Biochemist: The target is excinuclease ABC subunit A from Rheinheimera pacifica: MNKKIMLVALSAALICGTAEARNDVLNLPLDKIIGTDKANQALHNVPVYFAGQSHPAISSNWGEVTTSRKTNAFGKSDEEACQWVLLSALKVLQEAAQQRGYDAVVNIRSNYQNKEFTSATEFQCGAGAIMAGVALKGDLVKF

The starting antibody Fv, with heavy (HC) and light (LC) chains each numbered sequentially, is: VH: EVQLQQSGPVLVKPGASVKISCKASGYTITSEDMHWVRQSNGKSLEWIGRIIVKYEVMSYKHNFKDKASLTVDKSSSTAYMELHSLTSEDSAVYYCARGDFDYWGQGTTLTVSS VL: QAVVTQESALTTSPGETVTLTCRSSTGAITSKDDVNWVQEKPDHLFTGLIAGTINRLPGVPARFSGSLIGDKAALTITGAQTEDEAIYFCALPIQGQWVFGGGTKLTVL

Computed backbone of the complex, before any changes:
């Protein structure tokens, strides 16, 4: 690699070092990741339901929980990085439900940077050159 | 044996933020939730929120969702609460408490005064 | 807005049985609820007594018991002692959020 590539890489790293200034808030489709083999391998066998999706009747509600997750986006498209961080966030919500002996996570909404986004078909992700982030809230329930 | 050691008293002006620490010893911090509670006027208790320490999953009282942020540093066995946009109405003693409210920190007095 | 109500003050004597109550404004407290009881002694010394409505926490004296009485949760001290003079709080989740009662000052004379 020559000096011109190294200088451009250092300039890109400095721009990426301020990549928290690049924070594109994307609305991404759930159906491109939820129900895929990739998601099924990454997630536990605990049902998850975004707000507006149908679920069984709730017999007990432990309460609303929130999480915020980030992942390395380097060398990934925004969509790929966002899909991985969504799965990471869903997984820890599933684990919180399992630890309590609860059956599911329902009423899931995006909460990126404390701004609620409610959709049955999309999630929000903050995408930068180096990092992608997803914040979720939802309820831990028994059916 | 089980101890929750909180950071010392804080005096700040309105609009400031503060971060209160709660260091756990005598147990594994990831084995229990950590609650945060405040006591105003030496009488009433208000639940602020909880962190499920193992998974870093949080829940908050509705009126504290934009006021408080709960975090943990597992490596130092320390839970934190950051309080934002402080007003004089936030002046209180703040406590961390373990999952069953069985063990409490000694309290952190927060005074917000112009 | 949910309110949890307790007696403001009760007086008892050593050796007597005293019962403190805990009521929710949102309805009856039932076996589906999770009621905790906490003791505050002078100089902000808080300790837990009861979790899960009936479960005495480790190290808590056997004279303390939790129960349901009618539509309320109850803390009973069977054979009160002078060191039981304290403020007692109940708390329970209501719609997934913990709500504390106003506390009962127990005097033991």
């Amino acid at each position: 690699m020559n000096k011109k590539i190294m200088l451009v890489a250092l300039s890109a790293a400095l721009i990426c070092g301020t990549a928290e200034a690049r924070n594109d808030v994307l609305n991404l489709p759930l159906d491109k990741i939820i129900g895929t083999d990739k998601a099924n391998q990454a997630l536990h066998n605990v049902p998850v339901y975004f707000a507006g999706q149908s679920h069984p009747a709730i017999s007990s509600n432990w309460g609303e929980v929130t999480t915020s997750r980030k992942t390395n986006a380097f060398g990934k498209s925004d969509e790929e990085a966002c899909q991985w961080v969504l799965l990471s966030a869903l997984k820890v919500l599933q684990e919180a439900a399992q630890q309590r002996g609860y059956d599911a996570v329902v009423n899931i909404r995006s909460n990126y940077q404390n701004k609620e986004f409610t959709s049955a078909t999309e999630f929000q992700c903050g995408a930068g050159a180096i990092m992608a982030g997803v914040a979720l809230k939802g309820d831990l329930v028994k059916f | 044996e089980v101890q929750l050691q909180q950071s010392g008293p804080v005096l700040v002006k309105p609009g400031a933020s503060v971060k209160i620490s709660c260091k756990a010893s005598g147990y594994t911090i990831t084995s229990e939730d950590m609650h945060w509670v405040r006591q105003s006027n030496g009488k009433s208790l208000e639940w602020i929120g909880r962190i499920i320490v193992k998974y870093e999953v949080m829940s908050y009282k509705h009126n504290f969702k934009d006021k408080a942020s709960l975090t943990v540093d597992k490596s130092s066995s320390t839970a934190y609460m950051e309080l934002h946009s402080l007003t004089s109405e936030d002046s209180a003693v703040y406590y961390c408490a373990r999952g069953d409210f069985d063990y409490w920190g000694q309290g952190t007095t927060l005074t917000v005064s112009s | 807005q949910a309110v949890v109500t307790q007696e403001s003050a009760l007086t008892t004597s050593p050796g007597e049985t005293v019962t403190l109550t805990c009521r929710s404004s949102t309805g009856a407290i039932t076996s589906k609820d999770d009621v905790n009881w906490v003791q505050e002694k002078p100089d902000h010394l808080f300790t837990g007594l009861i979790a899960g409505t009936i479960n005495r926490l480790p190290g808590v004296p056997a004279r303390f018991s939790g129960s349901l009485i009618g539509d309320k949760a109850a803390l009973t001290i069977t054979g009160a002692q002078t060191e039981d003079e304290a403020i007692y709080f109940c708390a329970l989740p209501i719609q997934g959020q913990w709500v504390f009662g106003g506390g009962t000052k127990l005097t033991v004379l």

Where do they meet?

Structural biologist: Mainly CDR-H2 lies across the target's helical stretch from Val92 to Arg100 and strand residues including Trp62, Val65 and Thr66. All structures and binding effects here are computed, not measured.

Biochemist: HC Ile52, in CDR-H2, rests against target Trp62 and Arg100. How would Ile52Val fare?

Structural biologist: Likely far worse than the starting design, which remains the parent. No reliable pose emerges. Valine, one carbon shorter, may not reach those side chains.

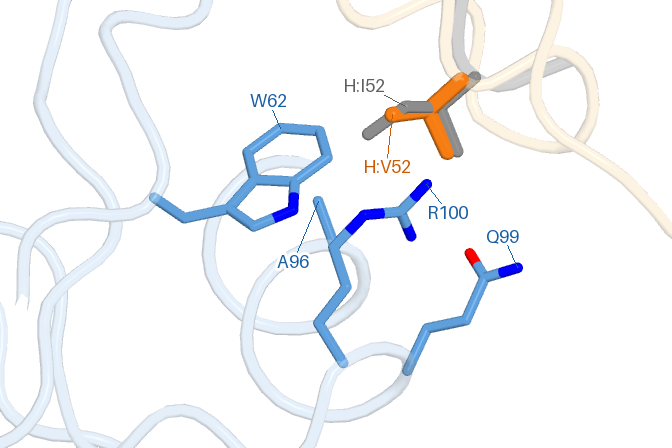
HC Ile52Val near target Trp62 and Arg100, with the old side chain gray, the new orange and target residues blue. Only one of the repeated predictions is pictured each time, with dashes for its possible hydrogen bonds; the text goes by what most predictions agree on, which may be fewer bonds.

Biochemist: HC Tyr55 lies against target Glu95 and Gln99, while LC Gly96, in CDR-L3, grazes target Trp62 and Gly63. How would you classify Tyr55Ile with Gly96Ala?

Structural biologist: Strongly affinity-reducing in the prediction, with no dependable pose. This round cannot apportion blame between the mutations.

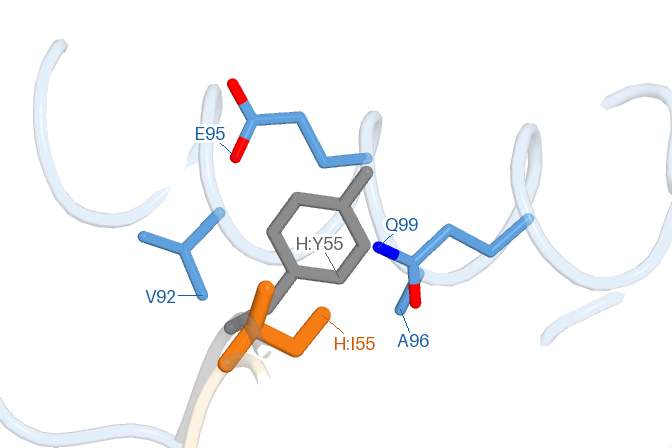
HC Tyr55Ile beside target Glu95 and Gln99.

Biochemist: What affinity change is expected from HC Ile52Pro, again by target Trp62 and Arg100?

Structural biologist: A large decrease, and the complex becomes uncertain. Proline has little reach and may also distort the loop.

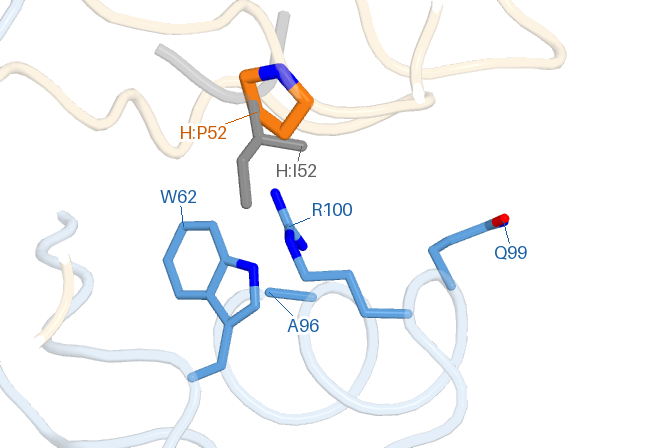
HC Ile52Pro near target Trp62 and Arg100.

Biochemist: Is the interaction likely to be reinforced by HC Ile52Met at that same spot?

Structural biologist: Yes, greatly, by prediction, so this becomes the parent. Met52 contacts target Ala96 and Arg100, and HC Ser59 now meets target Trp62. A longer, flexible side chain probably reaches the helix better.

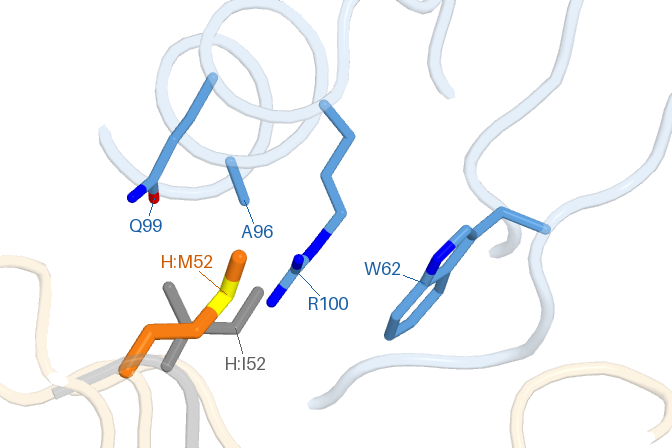
HC Ile52Met among target Trp62, Ala96 and Arg100.

Biochemist: HC Tyr55 still leans on target Glu95 and Gln99. Is Tyr55Asn better, worse or a tie?

Structural biologist: Predicted to be much worse, without a trustworthy pose. A small polar amide probably cannot cover the nonpolar stems of those residues.

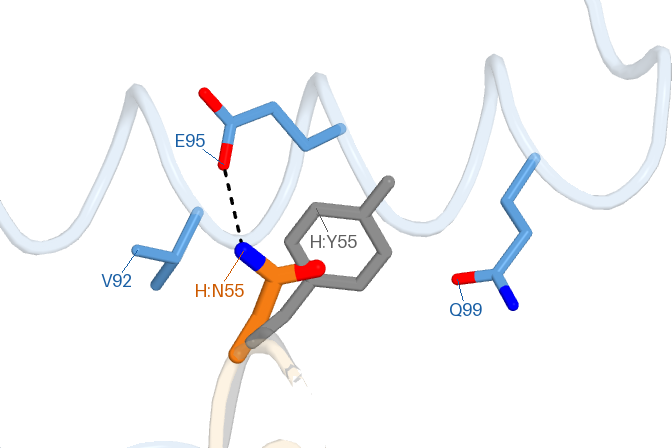
HC Tyr55Asn beside target Glu95 and Gln99.

Biochemist: HC Met58 contacts target Thr66, and their backbones hydrogen-bond. Does Met58His make the binder stick better?

Structural biologist: No, modelled binding falls sharply and the pose is unresolved. Histidine could make the same backbone bond, so perhaps its stiffer, more polar ring fits poorly against Thr66.

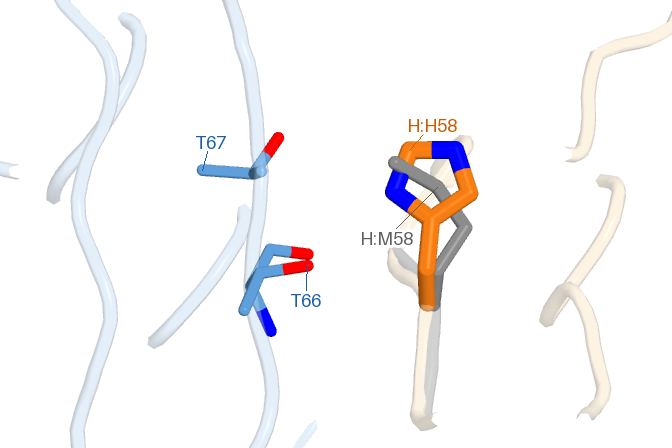
HC Met58His beside target Thr66 and Thr67.

Biochemist: How would HC Tyr55Lys fare, replacing the ring next to target Glu95 and Gln99?

Structural biologist: Likely far worse than the parent, with no convincing placement. Pairing with Glu95 looks plausible, but this position seems to need nonpolar bulk more than charge.

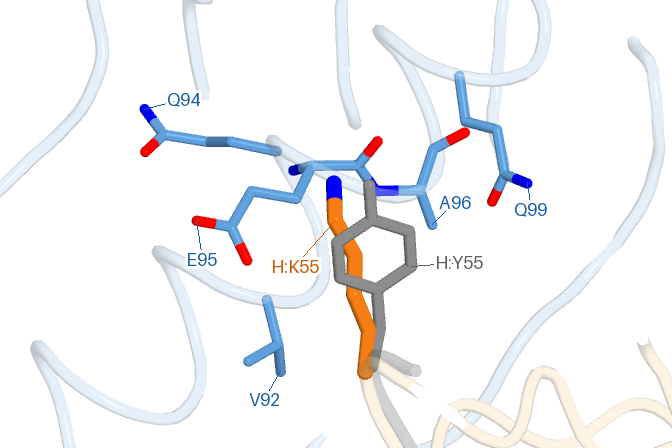
HC Tyr55Lys laid onto the parent's pose, near target Glu95 and Gln99.

Biochemist: LC Asn55, in CDR-L2, makes no stable contact with the target. How do you classify Asn55Lys?

Structural biologist: Affinity-enhancing in the prediction, and it joins the parent. Lysine makes no stable contact either, so the interface does not explain the gain.

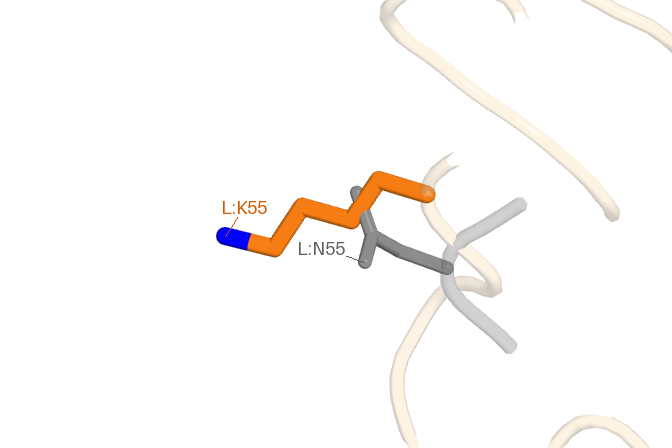
LC Asn55Lys, with no target residue close enough to draw.

Biochemist: In this parent, LC Gly96 forms a backbone-to-backbone hydrogen bond with target Trp62. What is expected of Gly96Arg?

Structural biologist: A steep drop in predicted affinity, with no credible pose. Arginine may crowd the strand, or the loop may need glycine's flexibility.

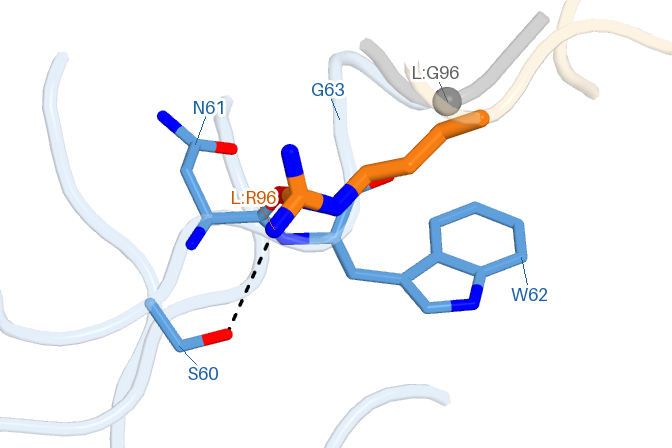
LC Gly96Arg near target Asn61, Trp62 and Gly63.

Biochemist: HC Val57 nestles between strand and helix, against target Val65, Val92, Leu93 and Ala96. Would Val57Pro reinforce the interaction?

Structural biologist: No, it is likely badly undermined, and no firm pose remains. Proline probably bends the backbone and fills this hydrophobic patch poorly.

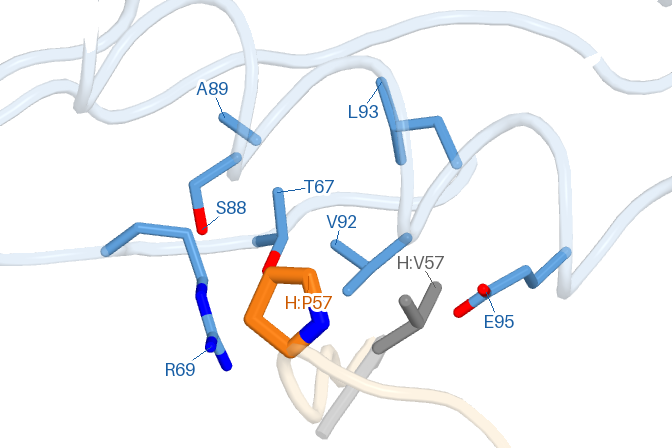
HC Val57Pro laid onto the parent's pose, near target Thr67, Val92 and Leu93.

Biochemist: HC Arg50 touches target Trp62 and sits near the like-charged target Arg100, while HC Tyr55 meets target Glu95 and Gln99. Is Arg50Leu with Tyr55Phe better, worse or a tie?

Structural biologist: Better, by prediction, and both are carried forward. Leu50 only brushes Trp62, while Phe55 keeps tyrosine's contacts and adds target Ala96. HC Ser59 gains a hydrogen bond to the backbone of target Glu64, and HC Lys65 a salt bridge with its side chain, though LC Gly96 loses its backbone bond. Relieved charge repulsion or a more hydrophobic ring could each help, but neither mutation is tested alone.

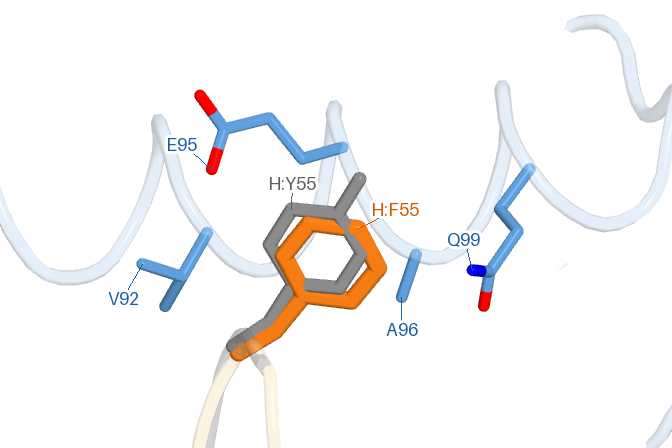
HC Tyr55Phe against target Glu95, Ala96 and Gln99.

Biochemist: Does HC Val57Leu improve binding in the patch of target Val65, Val92, Leu93 and Ala96?

Structural biologist: No, predicted binding is much weaker. Leucine trades Ala96 for target Thr67. HC Met52 also loses Ala96, HC Glu56 its hydrogen bond to Thr67, and HC Met58 its packing against target Thr66. The extra bulk probably nudges the loop out of place.

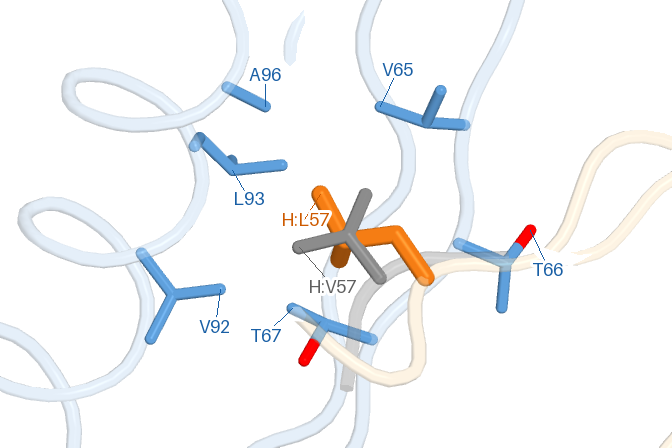
HC Val57Leu among target Val65, Thr67, Val92 and Leu93.

Biochemist: HC Phe55 covers target Glu95, Ala96 and Gln99. How would Phe55Ile fare?

Structural biologist: Likely on par, so the parent keeps phenylalanine. Isoleucine exchanges Gln99 for target Val92. LC Gly96 regains its backbone bond, while HC Val57 loses target Leu93. A ring seems dispensable if the side chain stays hydrophobic. That casts suspicion on LC Gly96Ala in round two, although the parent was different then.

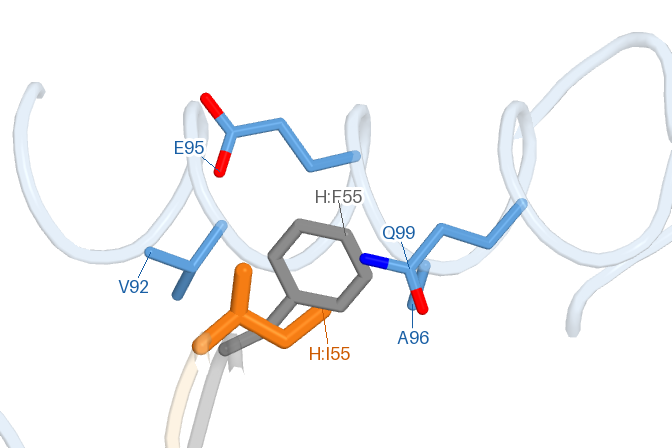
HC Phe55Ile beside target Val92, Glu95 and Ala96.

Biochemist: HC Val57 fills the hydrophobic patch, and HC Met58 packs and hydrogen-bonds against target Thr66. How do you classify Val57Gly with Met58Glu?

Structural biologist: Strongly affinity-reducing in the model. Gly57 merely skims target Val65 and Thr66, and Glu58 keeps the backbone bond but not the packing. HC Glu56 gains a salt bridge to target Arg69, but HC Tyr60 loses Thr66 and HC Lys65 its salt bridge. Emptying the patch is a plausible cause, though the two effects cannot be separated.

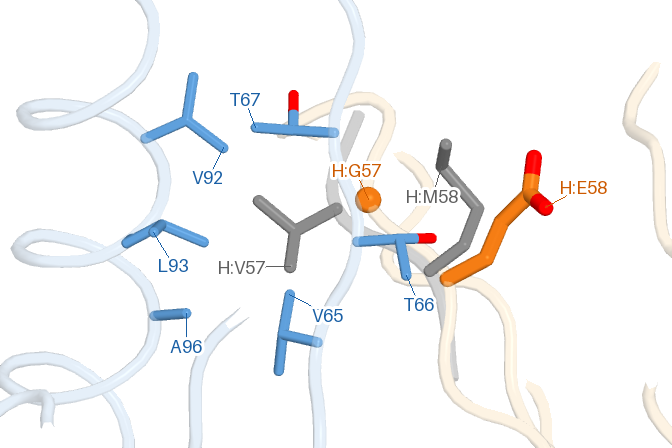
HC Val57Gly and Met58Glu near target Val65, Thr66, Val92 and Leu93.

Biochemist: Which design is best overall?

Structural biologist: The one from round eleven, carrying HC Arg50Leu, Ile52Met and Tyr55Phe with LC Asn55Lys. Its interface is confidently modelled, and it is predicted to bind far better than the start.

Its sequences are: VH: EVQLQQSGPVLVKPGASVKISCKASGYTITSEDMHWVRQSNGKSLEWIGLIMVKFEVMSYKHNFKDKASLTVDKSSSTAYMELHSLTSEDSAVYYCARGDFDYWGQGTTLTVSS VL: QAVVTQESALTTSPGETVTLTCRSSTGAITSKDDVNWVQEKPDHLFTGLIAGTIKRLPGVPARFSGSLIGDKAALTITGAQTEDEAIYFCALPIQGQWVFGGGTKLTVL

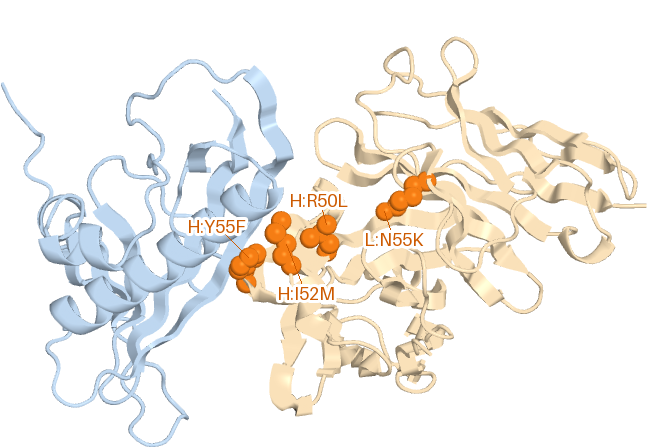
The final complex, with the target pale blue, the binder pale orange and side chains that differ from the start as orange spheres.

Biochemist: So what does this target want from a binder?

Structural biologist: The predictions favor a closely fitted, hydrophobic CDR-H2. HC position 52 suits a long, flexible methionine reaching target Trp62, Ala96 and Arg100. HC 55 takes phenylalanine or isoleucine against the helix, HC 57 a valine between helix and strand, and HC 58 a methionine along target Thr66.

Around that core, the modelled interface has hydrogen bonds from HC 56, 58 and 59 to the target strand, and salt bridges from HC Asp33 to target Arg100 and HC Lys65 to target Glu64. Leucine at HC 50 is favored only as tested, alongside Phe55, and lysine at LC 55 for no evident reason.

The predictions argue against shortening HC 52, putting asparagine or lysine at HC 55, resizing HC 57, placing histidine at HC 58, introducing proline at HC 52 or 57, and enlarging LC Gly96.